# Mutating a nanobody against bovine prefoldin subunit 6

The target, prefoldin subunit 6 from Bos taurus: AELIQKKLQGEVEKYQQLQKDLSKSMSGRQKLEAQLTENNIVKEELALLDGSNVVFKLLGPVLVKQELGEARATVGKRLDYITAEIKRYESQLRDLEQQSEQQRETLAQLQQEFQRAQAAKAGAPGKA

The starting nanobody: EVQLVESGGGLVQPGGSLRLSCAASGFTFSSYDMHWVRQAPGKGLEWIGRITKGGNTNYAPSLKSLVTISRDNSKNTLYLQMNSLRAEDTATYYCVRSLTIGDPIWLPHWGQGTTVTVSS

Predicted structure:
């Protein structure tokens, strides 16, 4: 009973860590999805410009002149990077969800073993 | 078509105050962050500050105590209030609309500018 209880506590701690890792990865993916939406809007707005527009990029208080083609290319590269990172997080989330399901099964088995051990202990006559 | 027309420039004495206006059309003004930029004769462009669509302002550190940016969304108008003007504030002042989001902030839409001269 004490050995099973210690093992159960250890497996609960592993499950709790998996839930923390899942939450962190989901938050990371959500931030990237927001960036994807924002950069797609920028891509669409840059597509509406023509040669009459002079484009500057603001970096803090510093203005940097940009050719329109270069601005479009920069946003394109940023979209590619964000897309790749989202795919990486999706793979990570699938792995963590699979581990979490496996851990739930382990916990359920150990809880059943713990209940059986407790019943056997309570039924043991005259120990001393 | 995005159009930005600045007005209110002119001659002002040192120590004076001036308010510039920018009339905006061709877009939903209330949905965009707006900026002021200036260019002194023979100098490069200097960013003055911005006002977000929500009304929050940020200014260049060197100008923070001297300028105030405001907006009136019902009139599609951006304002720049300048106080305690000095000869070095002589410049062409531009109204600029950024894209709908920023980081980096892209500034593709510029007005033609209004000229302010600070001289006795």
């Amino acid at each position: 009973a004490e050995l099973i209880q210690k093992k159960l506590q250890g497996e609960v701690e592993k499950y709790q860590q998996l839930q923390k890792d899942l939450s962190k990865s989901m938050s990371g993916r959500q931030k990237l999805e927001a960036q994807l939406t924002e950069n797609n809007i920028v891509k669409e707005e840059l597509a509406l410009l023509d040669g009459s527009n002079v484009v500057f990029k603001l970096l803090g208080p510093v203005l940097v002149k940009q050719e329109l083609g270069e601005a479009r290319a920069t946003v394109g590269k940023r979209l590619d990077y964000i897309t790749a990172e989202i795919k990486r997080y999706e793979s990570q989330l699938r792995d963590l969800e699979q581990q979490s399901e496996q851990q739930r099964e382990t916990l359920a088995q150990l809880q059943q073993e713990f209940q059986r051990a407790q019943a056997a202990k309570a039924g043991a006559p005259g120990k001393a | 078509e995005v159009q930005l027309v600045e007005s209110g420039g002119g001659l002002v004495q040192p120590g004076g105050s001036l308010r510039l206006s920018c009339a905006a059309s061709g877009f939903t003004f209330s949905s965009y962050d707006m900026h002021w930029v200036r260019q002194a004769p023979g100098k490069g462009l200097e960013w003055i500050g911005r006002i977000t669509k929500g009304g929050n302002t940020n200014y260049a550190p060197s100008l923070k105590s001297l300028v105030t940016i405001s907006r009136d969304n019902s009139k599609n108008t951006l304002y720049l209030q300048m106080n305690s003007l000095r000869a070095e504030d002589t410049a062409t002042y531009y109204c600029v609309r950024s894209l709908t989001i920023g980081d980096p902030i892209w500034l593709p839409h510029w007005g033609q500018g209004t000229t302010v001269t600070v001289s006795s």

Residues are numbered sequentially along each chain, without an antibody numbering scheme. The target site combines a helical surface, including V42, E45, L46, V75 and R78, with strands bearing F56, K57, L58 and L63. The binder's CDR3 loop spans both, while its framework residues V37, L45, W47 and W110 rest against the strands.

Every structure and effect here is computed rather than measured, with each effect reflecting how a predicted interface is rated. Each mutant is compared with the parent sequence, the best design up to that point.

1. Binder Y32 hydrogen-bonds to target E45, P104 touches target K57, and L107 meets target F56 through packing and a backbone hydrogen bond. What does Y32K/P104M/L107K do? Predicted binding is weaker. No reliable pose emerges, so the new contacts are unknown. A charged lysine may be poorly suited to the hydrophobic surface around target F56, but any of the mutations could contribute.

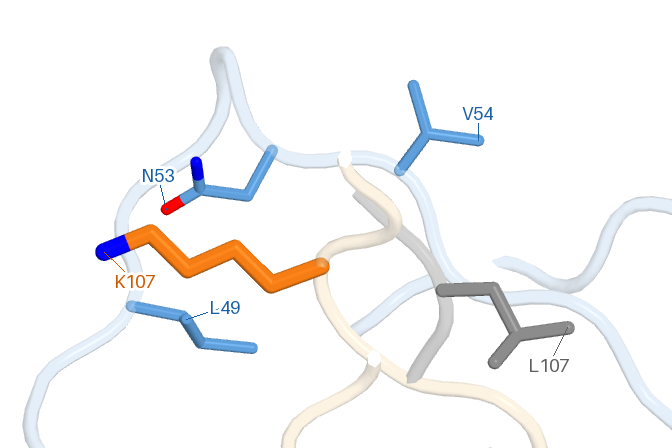
L107K near target L49, N53 and V54, with the old binder overlaid on the new pose (old side chain gray, new orange, target residues blue). These views use one predicted model apiece and draw its polar contacts as dashes; the description keeps to bonds found in a majority of the models.

2. In CDR3, I105 lies against target L58 and bonds to its backbone, while W106 sits among target V55, K57, Q66, A71, T74 and V75. How does I105R/W106H fare? It weakens predicted binding, and the binder cannot be placed with confidence. Histidine probably fills tryptophan's space poorly, though the arginine may also matter.

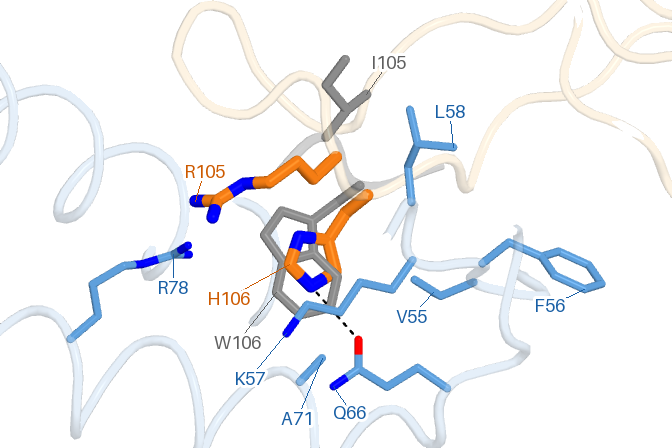
I105R/W106H with target V55, F56, K57, L58, Q66 and A71.

3. Binder N56 has no stable target contact, L99 rests on target V42, E45 and L46, and P104 touches target K57. What follows from N56K/L99N/P104I? Predicted binding is about the same, and the parent sequence stays. K56 finds no partner, N99 loses target L46 but hydrogen-bonds to E45, and I104 still meets K57. The mutations may be neutral or may offset one another.

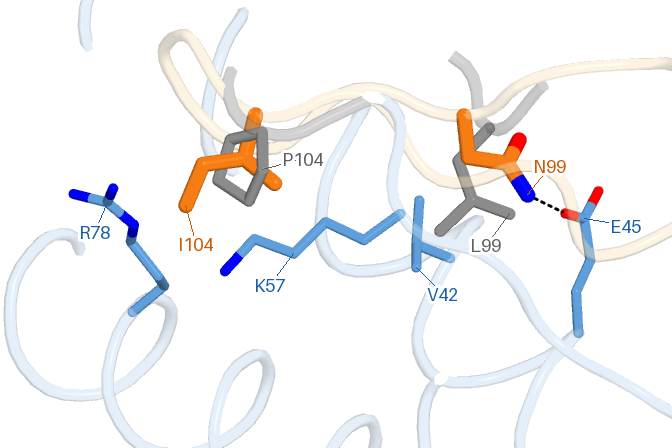
L99N/P104I near target V42, E45, K57 and R78, with the old binder overlaid on the new pose.

4. Binder I101 touches target E38, and P108 lies against target L49 and V55. What is the effect of I101L/P108V? Predicted binding is stronger, making this the parent sequence. Both new residues keep the same partners, and binder L107 gains target L63. Replacing the rigid proline may let the loop settle differently, although neither mutation is tested alone.

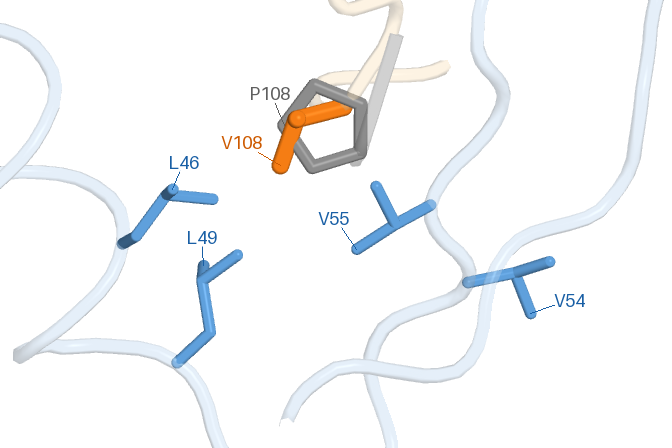
P108V beside target L46, L49, V54 and V55.

5. Binder L101 now touches target E38, P104 touches K57, and V108 touches L49 and V55. What happens with L101I/P104I/V108P? The mutant is predicted to bind more strongly and becomes the parent sequence. I101 moves among target N39, V42, V75 and R78, P108 keeps only V55, and binder W106 gains target V42 and L46. With two mutations reverted, P104I alone accounts for the improvement over the starting nanobody. Since I104 only grazes target K57 and T74, it probably acts by reshaping the loop, a benefit that the accompanying mutations may mask in mutant 3.

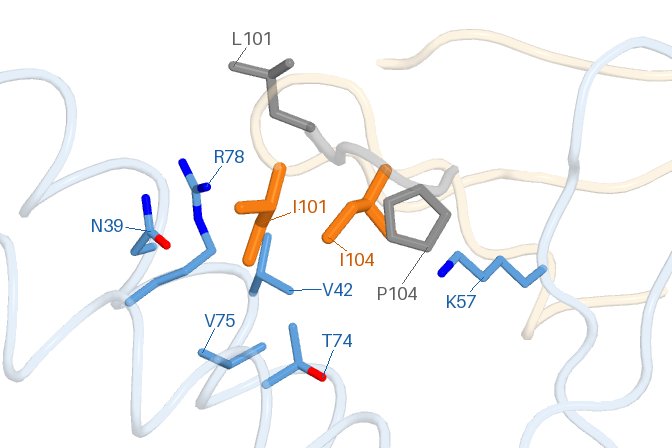
L101I/P104I near target N39, V42, K57, T74, V75 and R78, with the old binder overlaid on the new pose.

6. Binder L99 covers target V42, E45 and L46, T100 brushes V42, and W106 bridges helices and strand while hydrogen-bonding to target Q66. How does L99I/T100Y/W106F compare? Predicted binding is far weaker. I99 keeps only target V42, Y100 skims N39, and F106 retains just V55, A71 and Q66, without the hydrogen bond. Phenylalanine is smaller and lacks tryptophan's ring NH, which plausibly compounds the lost packing at binder position 99.

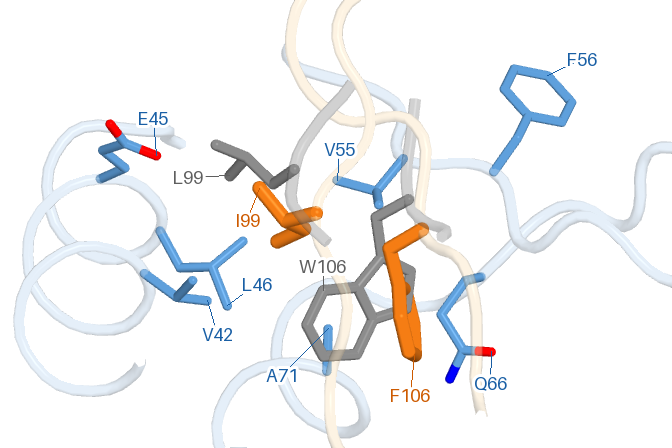
L99I/W106F with target V42, E45, L46, V55, Q66 and A71.

7. Binder G102 scarcely reaches target R78, and I105 pairs with target L58. Does G102E/I105W change anything? Predicted binding holds roughly level, so neither mutation is kept. E102 forms a salt bridge with R78, and W105 preserves the packing and backbone bond to L58. Contacts lost elsewhere, including that of binder W106 with target L46, may cancel any gain.

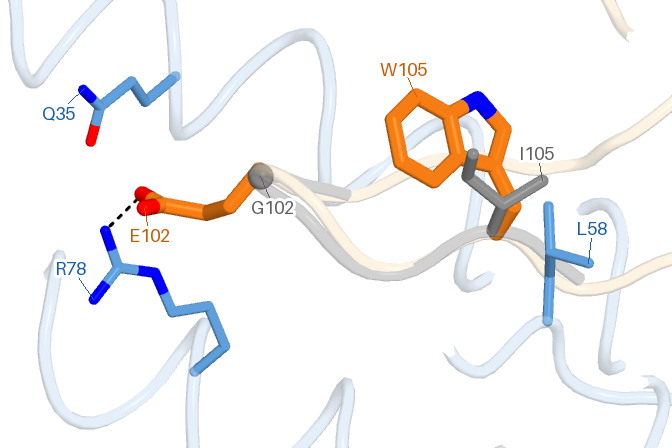
G102E/I105W beside target Q35, L58 and R78.

8. On the target helices, binder L99 contacts V42, E45 and L46, and binder I101 contacts N39, V42, V75 and R78. What comes of L99T/I101L? The result is much weaker predicted binding. T99 hydrogen-bonds to target E45 but loses L46, while L101 loses V42 and adds a backbone hydrogen bond with R78. Binder W106 parts from target V42, L46 and K57. Because mutant 4 tolerates L101, the small, polar threonine is the likelier cause.

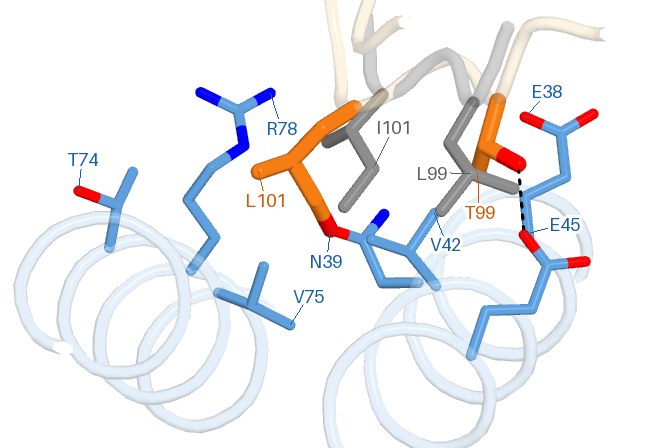
L99T/I101L with target N39, V42, E45, V75 and R78.

9. H35 in CDR1 lightly touches target L58, and R97 in CDR3 forms a salt bridge with target E45. Where does H35L/R97K leave the design? There is little change in predicted binding, and the parent sequence stands. L35 remains at the fringe of L58, and K97 keeps the salt bridge, suggesting that either positive side chain can serve.

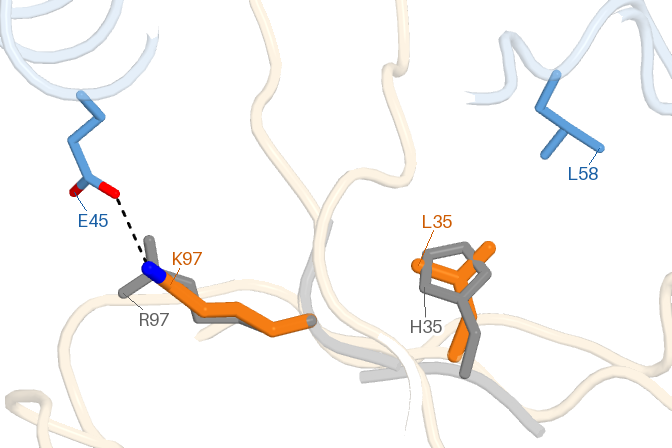
H35L/R97K near target E45 and L58.

10. Binder S31 and N58 make no lasting target contact, while I101 sits among target N39, V42, V75 and R78. What does S31D/N58S/I101L bring? Predicted binding is essentially unchanged, and the mutations are dropped. D31 and S58 stay unengaged, and L101 keeps those partners except V75. This tolerance of leucine adds to the suspicion of L99T in mutant 8.

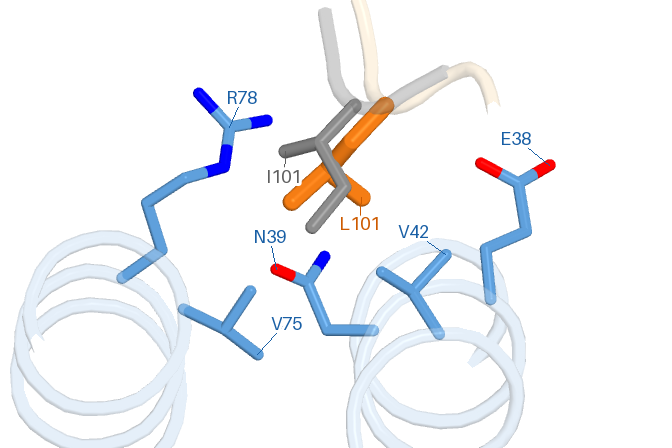
I101L among target E38, N39, V42, V75 and R78.

11. Binder Y32 bonds to target E45, W106 fills the space between target V55 and V75, and L107 bonds to the backbone of target F56 while touching L63. How does Y32K/W106D/L107M turn out? Binding is predicted to be far weaker, with no dependable pose to inspect. A short, charged aspartate in tryptophan's largely hydrophobic surroundings is a likely cause, though Y32K also appears in mutant 1.

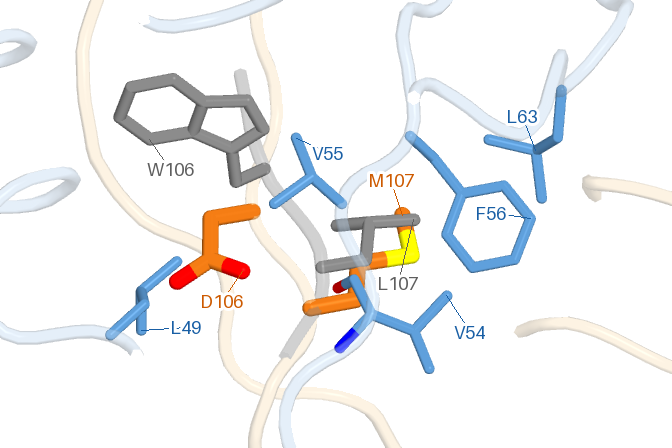
W106D/L107M near target L49, V54, V55, F56 and L63, with the old binder overlaid on the new pose.

12. Binder Y32 bonds to target E45, G102 grazes R78, and I105 lies along L58. What results from Y32N/G102Y/I105D? Predicted binding weakens sharply. N32 loses its partner, Y102 leans on target Q35 and E38, and binder I101 trades target V75 for E38. D105 keeps both its packing and its backbone bond. The missing E45 bond, a shifted loop and a charge beside hydrophobic L58 could each contribute.

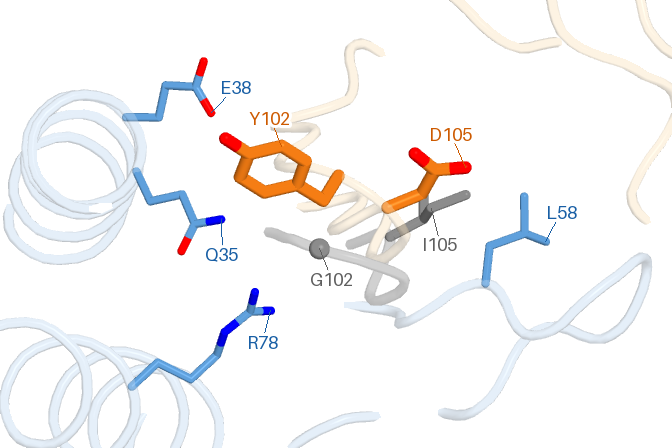
G102Y/I105D with target Q35, E38, L58 and R78.

13. Binder T100 brushes target V42, I101 contacts N39, V42, V75 and R78, and P108 touches V55. What about T100V/I101L/P108V? Slightly stronger predicted binding makes this the parent sequence. V100 and L101 keep the same partners, while V108 adds target L49. That extra hydrophobic contact may explain the small gain, but its contribution is not isolated.

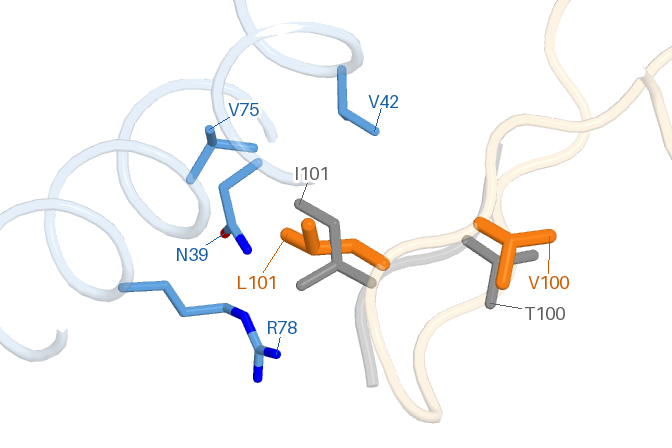
T100V/I101L beside target N39, V42, V75 and R78.

14. Binder L99 now rests on target E45 and L46, L101 contacts N39, V42, V75 and R78, and L107 bonds to the backbone of F56. What does L99H/L101N/L107M do? It leaves predicted binding far weaker. H99 touches target I41, V42 and E45 but loses L46. N101 hydrogen-bonds to target N39 and R78 but gives up V42 and V75, while M107 spreads over F56, L58 and L63. The new contacts apparently cannot replace hydrophobic packing on the helices.

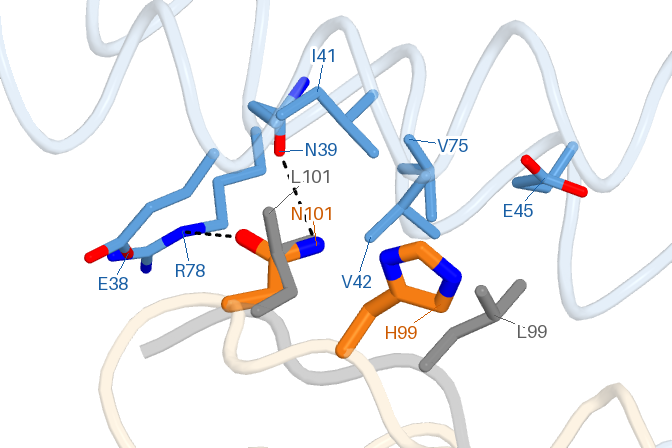
L99H/L101N with target N39, I41, V42, E45, V75 and R78.

The best design is mutant 13, which carries T100V/I101L/P104I/P108V relative to the start. Its predicted binding is far stronger than the starting nanobody's, and its interface is modelled with moderate confidence.

Its sequence: EVQLVESGGGLVQPGGSLRLSCAASGFTFSSYDMHWVRQAPGKGLEWIGRITKGGNTNYAPSLKSLVTISRDNSKNTLYLQMNSLRAEDTATYYCVRSLVLGDIIWLVHWGQGTTVTVSS

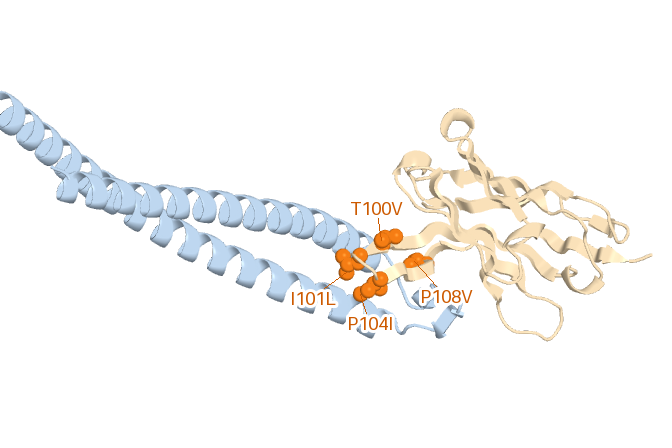
The final complex, with the target pale blue, the binder pale orange and side chains that differ from the start as orange spheres.

Against this target, the predictions favor a largely hydrophobic CDR3 that pairs with the strand and packs against the helices. The backbones of binder residues 105 and 107 bond to target L58 and F56, while framework V37, L45, W47 and W110 cover the neighboring surface. Binder W106 reaches most widely. It is best accompanied by leucine at 99 against target L46 and by leucine or isoleucine at 101 near target V42 and V75. Isoleucine is preferred to proline at binder position 104, and valine or proline suits 108. Target E45 is served by binder Y32 and a positive side chain at 97.

The predictions argue against replacing binder W106 or Y32, putting polar residues at 99 and 101, or placing charges at 105 and 107, although each warning rests on combined mutations. New hydrogen bonds or salt bridges bring no predicted gain in the mutants that lose hydrophobic packing along the way.